The target is a MarR family transcriptional regulator from Candidatus Bathyarchaeota.

Target sequence: MEDLRRNALWLILVETARSLPMYKHHKAYVRDSVLPEEPEVSAEDLAHRLEMPLGEALVILAELRDGGAD

Starting nanobody, numbered sequentially along the chain: QVQLVESGGGSVQAGGSLRLSCAASGSLLSNDLMGWFRQAPGKEREGVAALLTAVGSAYYANSVKGRFTVSLDNAKNTVYLQMNSLKPEDTALYYCAAFEIDDDKGTLKIVQAYWGQGTQVTVSA

Structure prediction before any mutation:
Amino acid sequence: MEDLRRNALWLILVETARSLPMYKHHKAYVRDSVLPEEPEVSAEDLAHRLEMPLGEALVILAELRDGGAD
Amino acid sequence: QVQLVESGGGSVQAGGSLRLSCAASGSLLSNDLMGWFRQAPGKEREGVAALLTAVGSAYYANSVKGRFTVSLDNAKNTVYLQMNSLKPEDTALYYCAAFEIDDDKGTLKIVQAYWGQGTQVTVSA
């Protein structure tokens, strides 16, 4: 697991994303409905398609792809 | 290929303001994560403010929300940190940093990191 998770700027994005009202719902949807069919979906595509901030999409994908570290 | 140079540090009384600058020699136009860190003596380095350069979105540590503002001037390749309502607890060496992130369809990674040398901010009670 390389340095992204320990990067303090990344942690600020994570804290912000997790505070968004739809974060848990978006994450569950991506985990259960998007990744099984599109394991290589980009954060940009996800953000556009689900109408969420790019920062939220980046965080959700990183969390789900890096072994589910919450 | 990117060099970052901070400036604008100094001493100020509590309640005062300072503006830090981080000038980049090179392109900041990719989907970079960049912003400001700080480290006080005897403490771990912490993140202060982050910027997703592609969309201009700014994010802040809870300890500085409402007091600090980060911005980007693309024409000058310069990121600013406006610090208002400064407190003695803000005393630290402030670093600018930029991270190139690769979104290679399965893994998001930092593929390049650039750091400035730091600029000192001292806030007197």

All structures and binding outcomes here are computed predictions, not measurements.

## Design 1: G106L and I110T

The CDR3 pair G106L and I110T is predicted to weaken binding relative to the starting design. Binder I110 originally rests against target L4 and N7, while G106 only grazes target R65. The variant has no reliable modeled pose. Losing the nonpolar isoleucine or the flexible glycine could be responsible.

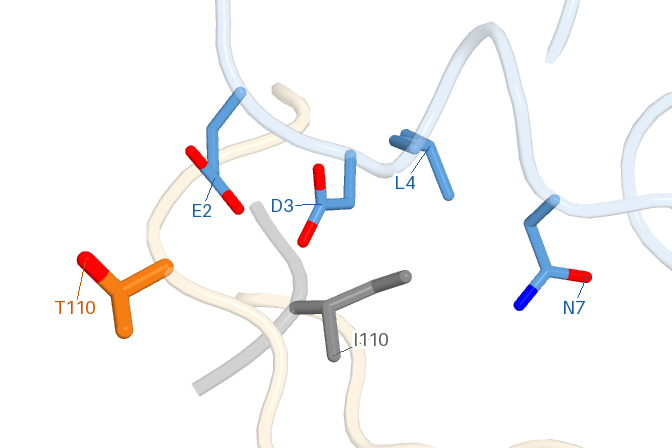
I110T overlaid on the earlier pose near target E2, L4 and N7, with the old side chain gray, the new one orange and target residues blue. These views use one predicted model apiece and draw its polar contacts as dashes; a bond that most other predictions lack is treated as absent in the text.

## Design 2: G35F

For G35F in CDR1, the predicted effect on binding is unfavorable. The glycine lies just within reach of target L9, and with phenylalanine the binder cannot be placed confidently. There is probably too little room for a ring.

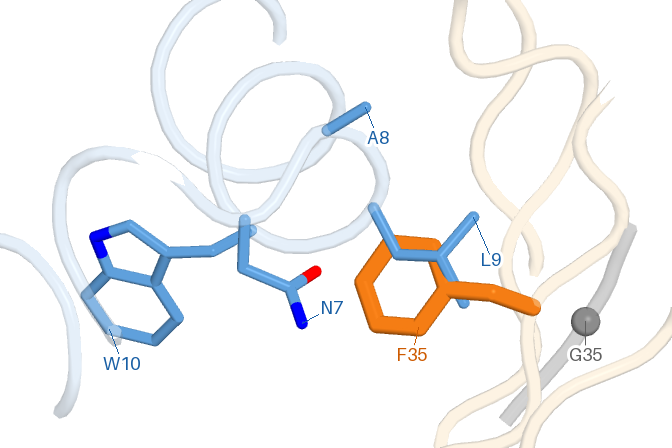
G35F overlaid on the earlier pose, beside target N7, A8, L9 and W10.

## Design 3: K105S

K105S in CDR3 comes next, with little predicted effect on binding. The lysine lies against target E40, whereas serine finds no consistent partner. That contact appears dispensable despite the opposite charges, and the starting design remains the current lead.

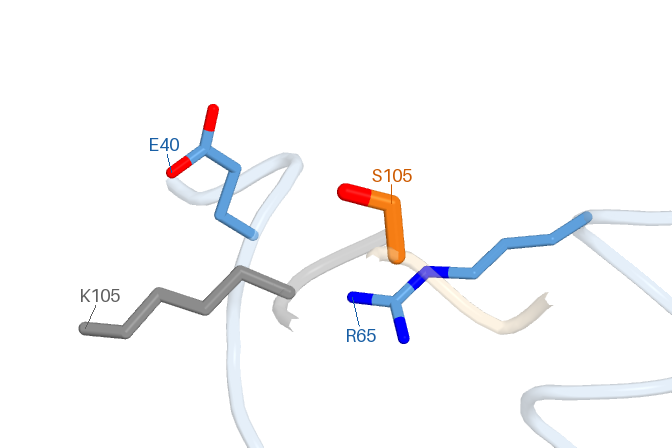
K105S with target E40 and R65.

## Design 4: V55D

The mutation is V55D in CDR2, and predicted binding improves over the current lead. Valine and aspartate both sit against target L54, so the contacts do not explain why a charged side chain does better. V55D is carried forward.

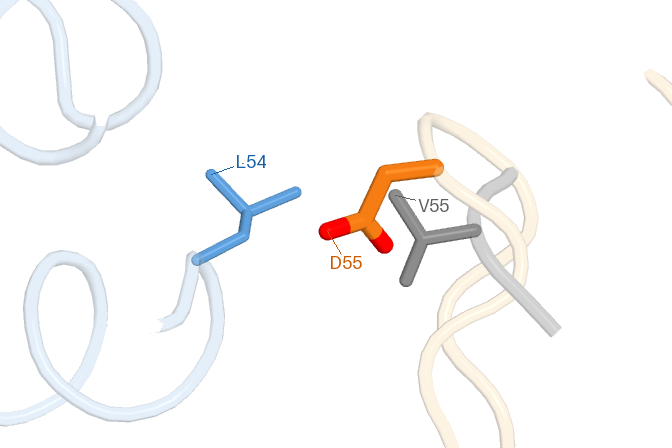
V55D beside target L54.

## Design 5: Y59F

In the Y59F variant, predicted recognition of the target is poorer than in the current lead. This CDR2 tyrosine lies across target L13, T16 and G55 and hydrogen bonds to the G55 backbone. Phenylalanine keeps the packing and adds target I12, but lacks the hydroxyl for that bond.

Elsewhere, hydrogen bonds appear to target L54, T16 and L4, while binder L33, L52 and F99 lose touch with target W10, L13 and N7, respectively. The gains apparently fail to offset the losses, and Y59 stays.

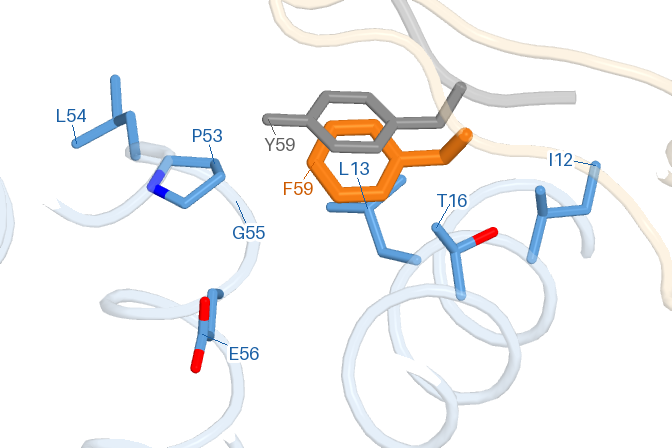
Y59F among target I12, L13, T16 and G55.

## Design 6: F99W

As a variant of the current lead, F99W is predicted to be a far weaker binder. F99 in CDR3 meets target N7 and L9, and tryptophan leaves no dependable pose. Its larger double ring may not fit there.

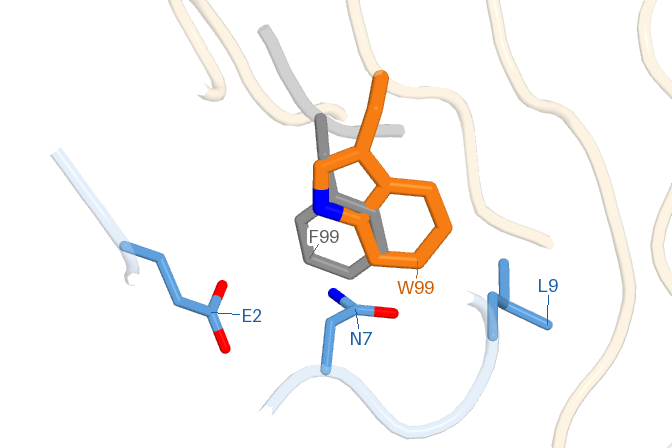
F99W near target E2, N7 and L9.

## Design 7: Y59F and I110P

Combining Y59F with I110P is predicted to weaken binding sharply. The mutations remove the hydroxyl that bonds to target G55 and the isoleucine that covers target E2, L4 and N7, and the pose becomes uncertain. Y59F alone costs less, which suggests that proline adds harm, perhaps by constraining the CDR3 backbone and removing its amide hydrogen.

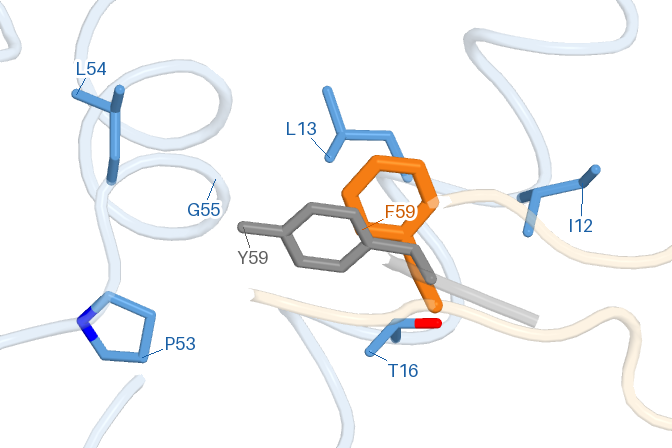
Y59F with target I12, L13, T16 and G55.

## Design 8: F99L and I110L

For F99L with I110L, both in CDR3, the binding prediction is about neutral. Binder L99 still reaches target N7 and L9, and L110 keeps target E2 and L4 but not N7. Framework F37 also loses target L9. Leucine seems an adequate hydrophobic substitute in this pairing, but neither mutation is kept.

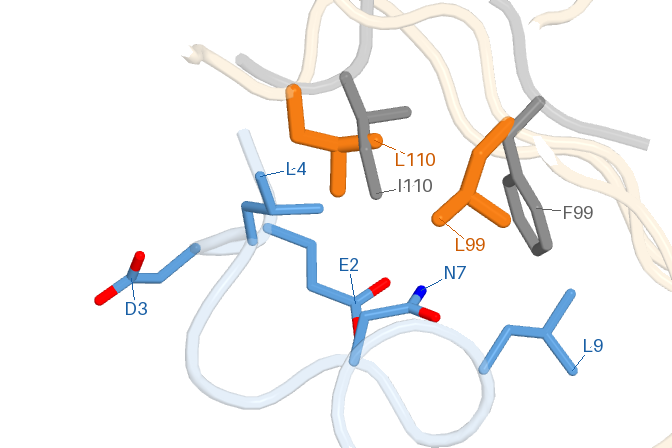
F99L and I110L beside target E2, L4, N7 and L9.

## Design 9: G106S and L108P

G106S and L108P in CDR3 together do little to predicted binding. Position 108 trades target L4 and W10 for L58 and A62, while S106 only brushes target R65. Binder D103 and T107 also pick up target L58 and A62, respectively. The loop seems to exchange one set of contacts for a comparable one, and the current lead stands.

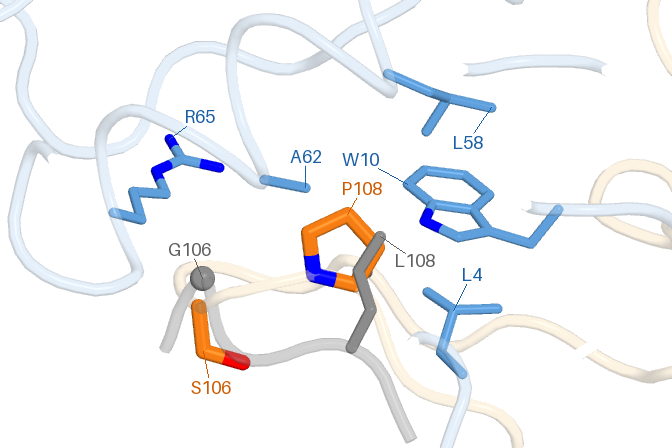
G106S and L108P with target L4, W10, L58, A62 and R65.

## Design 10: Y59V

The mutation is Y59V, and predicted binding falls far below that of the current lead. No convincing pose emerges. Valine is hydrophobic but probably too short to span target L13, T16 and G55, and it cannot replace the tyrosine's hydrogen bond.

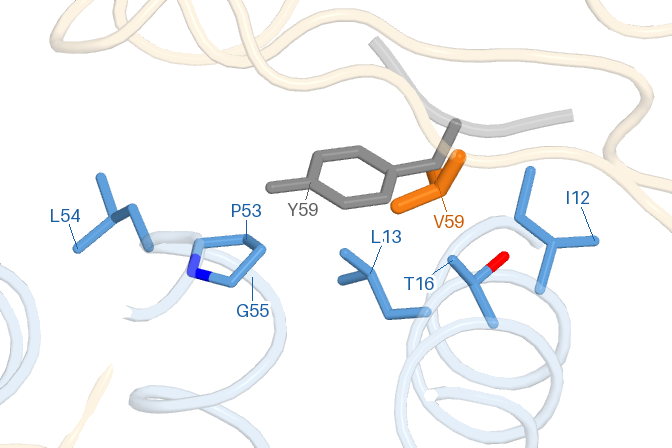
Y59V near target L13, T16 and G55.

## Design 11: G35I and A50W

With G35I in CDR1 and A50W in CDR2, predicted recognition is much poorer than in the current lead. Both small residues originally face target L9, the glycine only loosely, and the variant cannot be positioned reliably. As with G35F, crowding around that leucine is plausible, though the two mutations' effects cannot be separated.

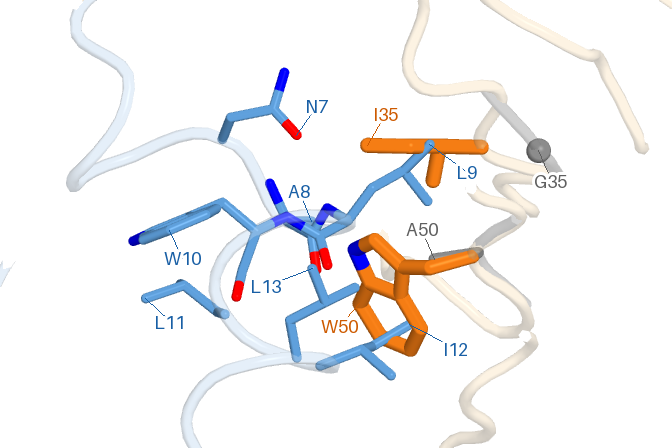
G35I and A50W overlaid on the earlier pose, near target A8, L9, I12 and L13.

## Design 12: D55S

As a variant of the current lead, D55S is expected to be a weaker binder. Serine touches target L54 just as aspartate does, so the contacts again offer no explanation. Aspartate outperforms both a nonpolar and a neutral polar residue, hinting that its carboxylate matters.

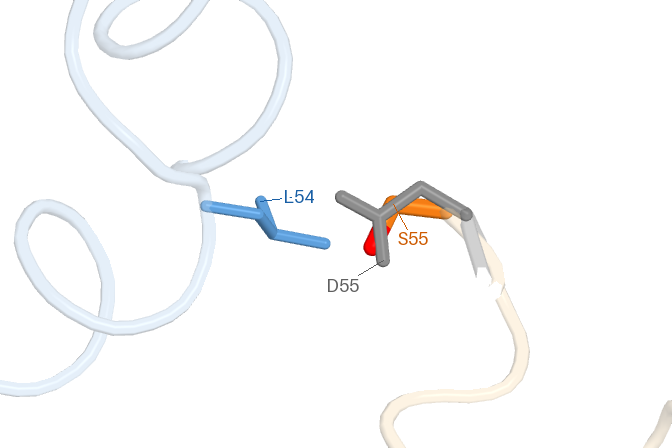
D55S beside target L54.

## Design 13: L52F

L52F in CDR2 is predicted to strengthen binding greatly. Phenylalanine keeps the leucine's contacts with target L13, L54 and L58 and extends to G55. The broader ring probably fills this leucine-rich patch more completely.

Nearby, binder D55 switches from packing against target L54 to hydrogen bonding with its backbone. Binder S57 gains target P53 and Y59 gains target I12, although L33 loses target W10. L52F joins V55D in the current lead.

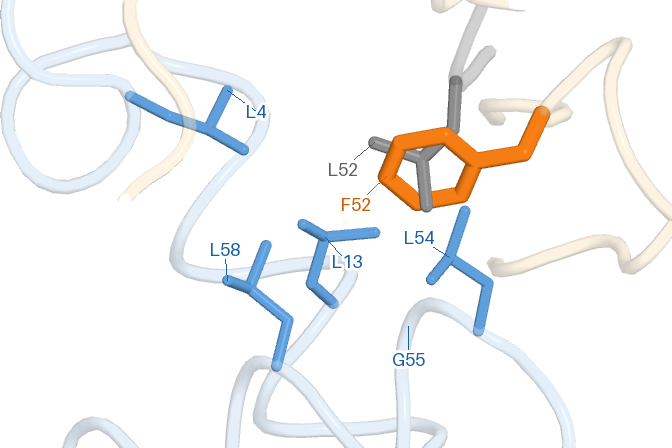
L52F among target L13, L54, G55 and L58.

## Design 14: Y59F and F99Y

For Y59F with F99Y, the predicted effect on binding is unfavorable. Binder Y99 keeps target L9 and adds packing and a hydrogen bond to N7, while F59 loses target I12 and the bond to G55. The result echoes Y59F alone, leaving the value of F99Y unresolved.

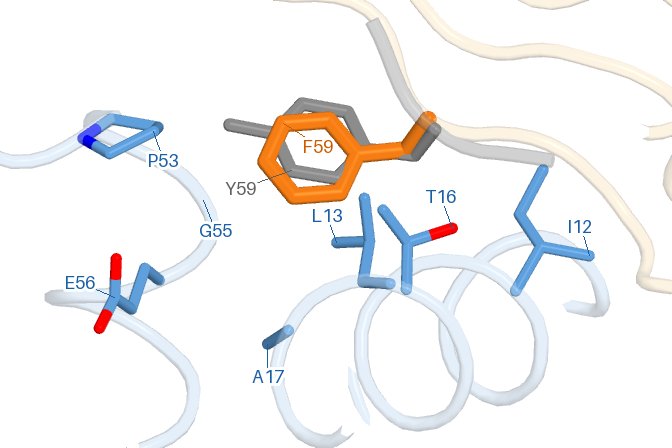
Y59F beside target I12, L13, T16 and G55.

## Design 15: T107R

T107R in CDR3 makes little difference to predicted binding. Threonine has no stable target contact in the current lead, and arginine only skims target D66. The position seems too peripheral for the added charge to help, and T107 stays.

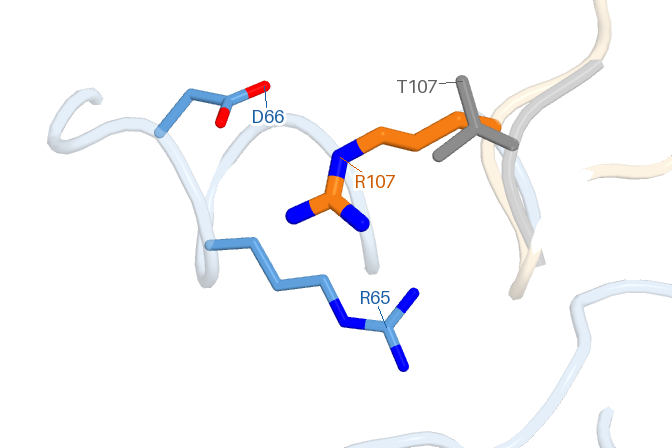
T107R near target R65 and D66.

## Design 16: Y59G

The mutation is Y59G, and predicted binding is far weaker than in the current lead. Only glancing contact with target I12 and T16 remains, and the bond to G55 is gone. Framework Y60 and N62 also lose their backbone hydrogen bonds to target T16 and E15, suggesting that the tyrosine helps seat the neighboring stretch of binder.

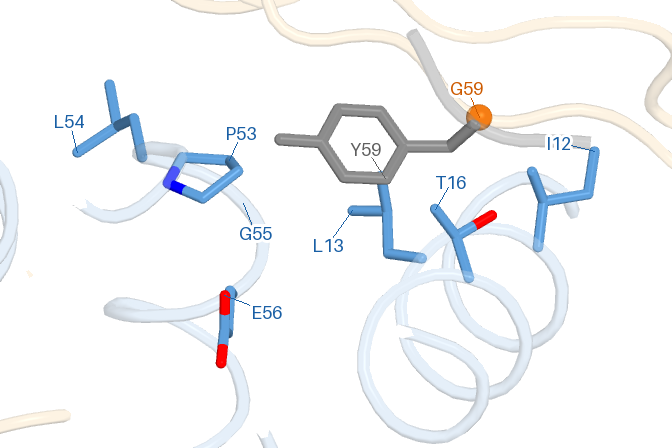
Y59G with target I12, L13, T16 and G55.

## Design 17: I101L and L108T

With I101L and L108T in CDR3, predicted recognition improves over the current lead. Binder L101 reaches target L4, where isoleucine had no lasting contact. T108 preserves the backbone hydrogen bond with target L4 and packs against that residue instead of L58. Binder K109 gains target D3, while Y59 loses target I12. Closer packing around L4 may explain the gain, but neither mutation can be credited alone. Both are kept.

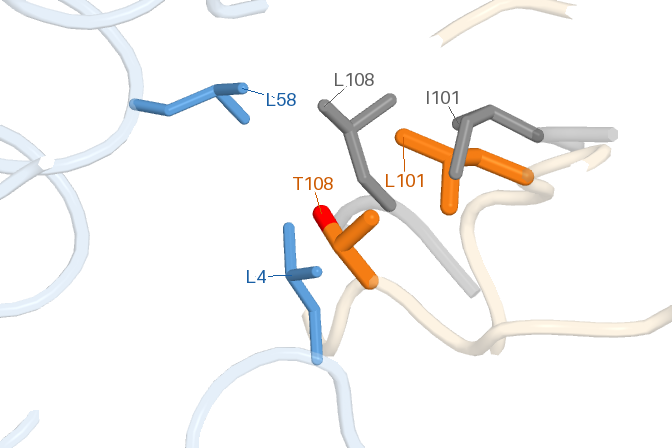
I101L and L108T with target L4 and L58.

## The resulting design

The best design carries L52F, V55D, I101L and L108T, and is predicted to bind far better than the starting nanobody, with a confidently modeled interface.

Final sequence: QVQLVESGGGSVQAGGSLRLSCAASGSLLSNDLMGWFRQAPGKEREGVAALFTADGSAYYANSVKGRFTVSLDNAKNTVYLQMNSLKPEDTALYYCAAFELDDDKGTTKIVQAYWGQGTQVTVSA

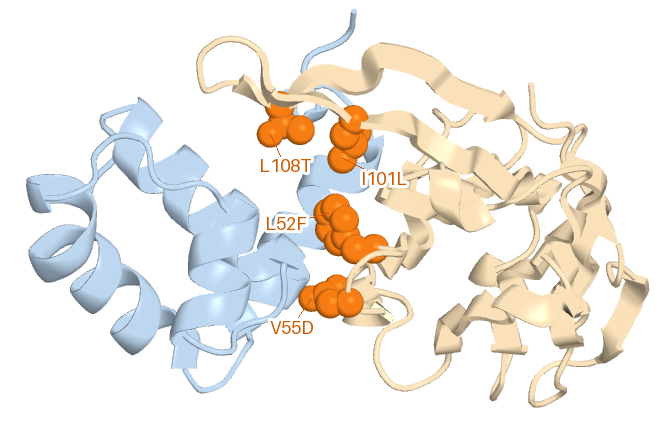
The whole final complex, with the target pale blue, the binder pale orange and the side chains changed by L52F, V55D, I101L and L108T as orange spheres.

## What the predictions favor

The predictions favor aromatic CDR2 side chains against the target's helical surface around L13, T16, L54, G55 and L58. Binder position 52 prefers phenylalanine to leucine, and position 59 does best with tyrosine, whose ring and hydroxyl both appear useful. Aspartate is the best residue tried at 55. Framework Y60, N62 and K65 extend this surface with hydrogen bonds to target T16, E15 and S19.

CDR3 holds the target's N-terminal segment, with backbone hydrogen bonds from binder 108 and 110 to target L4 and E2. The models favor L101 paired with T108, and an aliphatic residue at 110. Threonine and proline at 110 look risky, though each appears only alongside another mutation. Changes at 105 and 107 offer little.

Target L9 is surrounded by binder L33, F37, A50 and F99. Here the predictions favor keeping 35 and 50 small and a moderately sized hydrophobic residue at 99. The clearest things to avoid are added bulk around target L9, including tryptophan at binder 99, and replacement of binder Y59.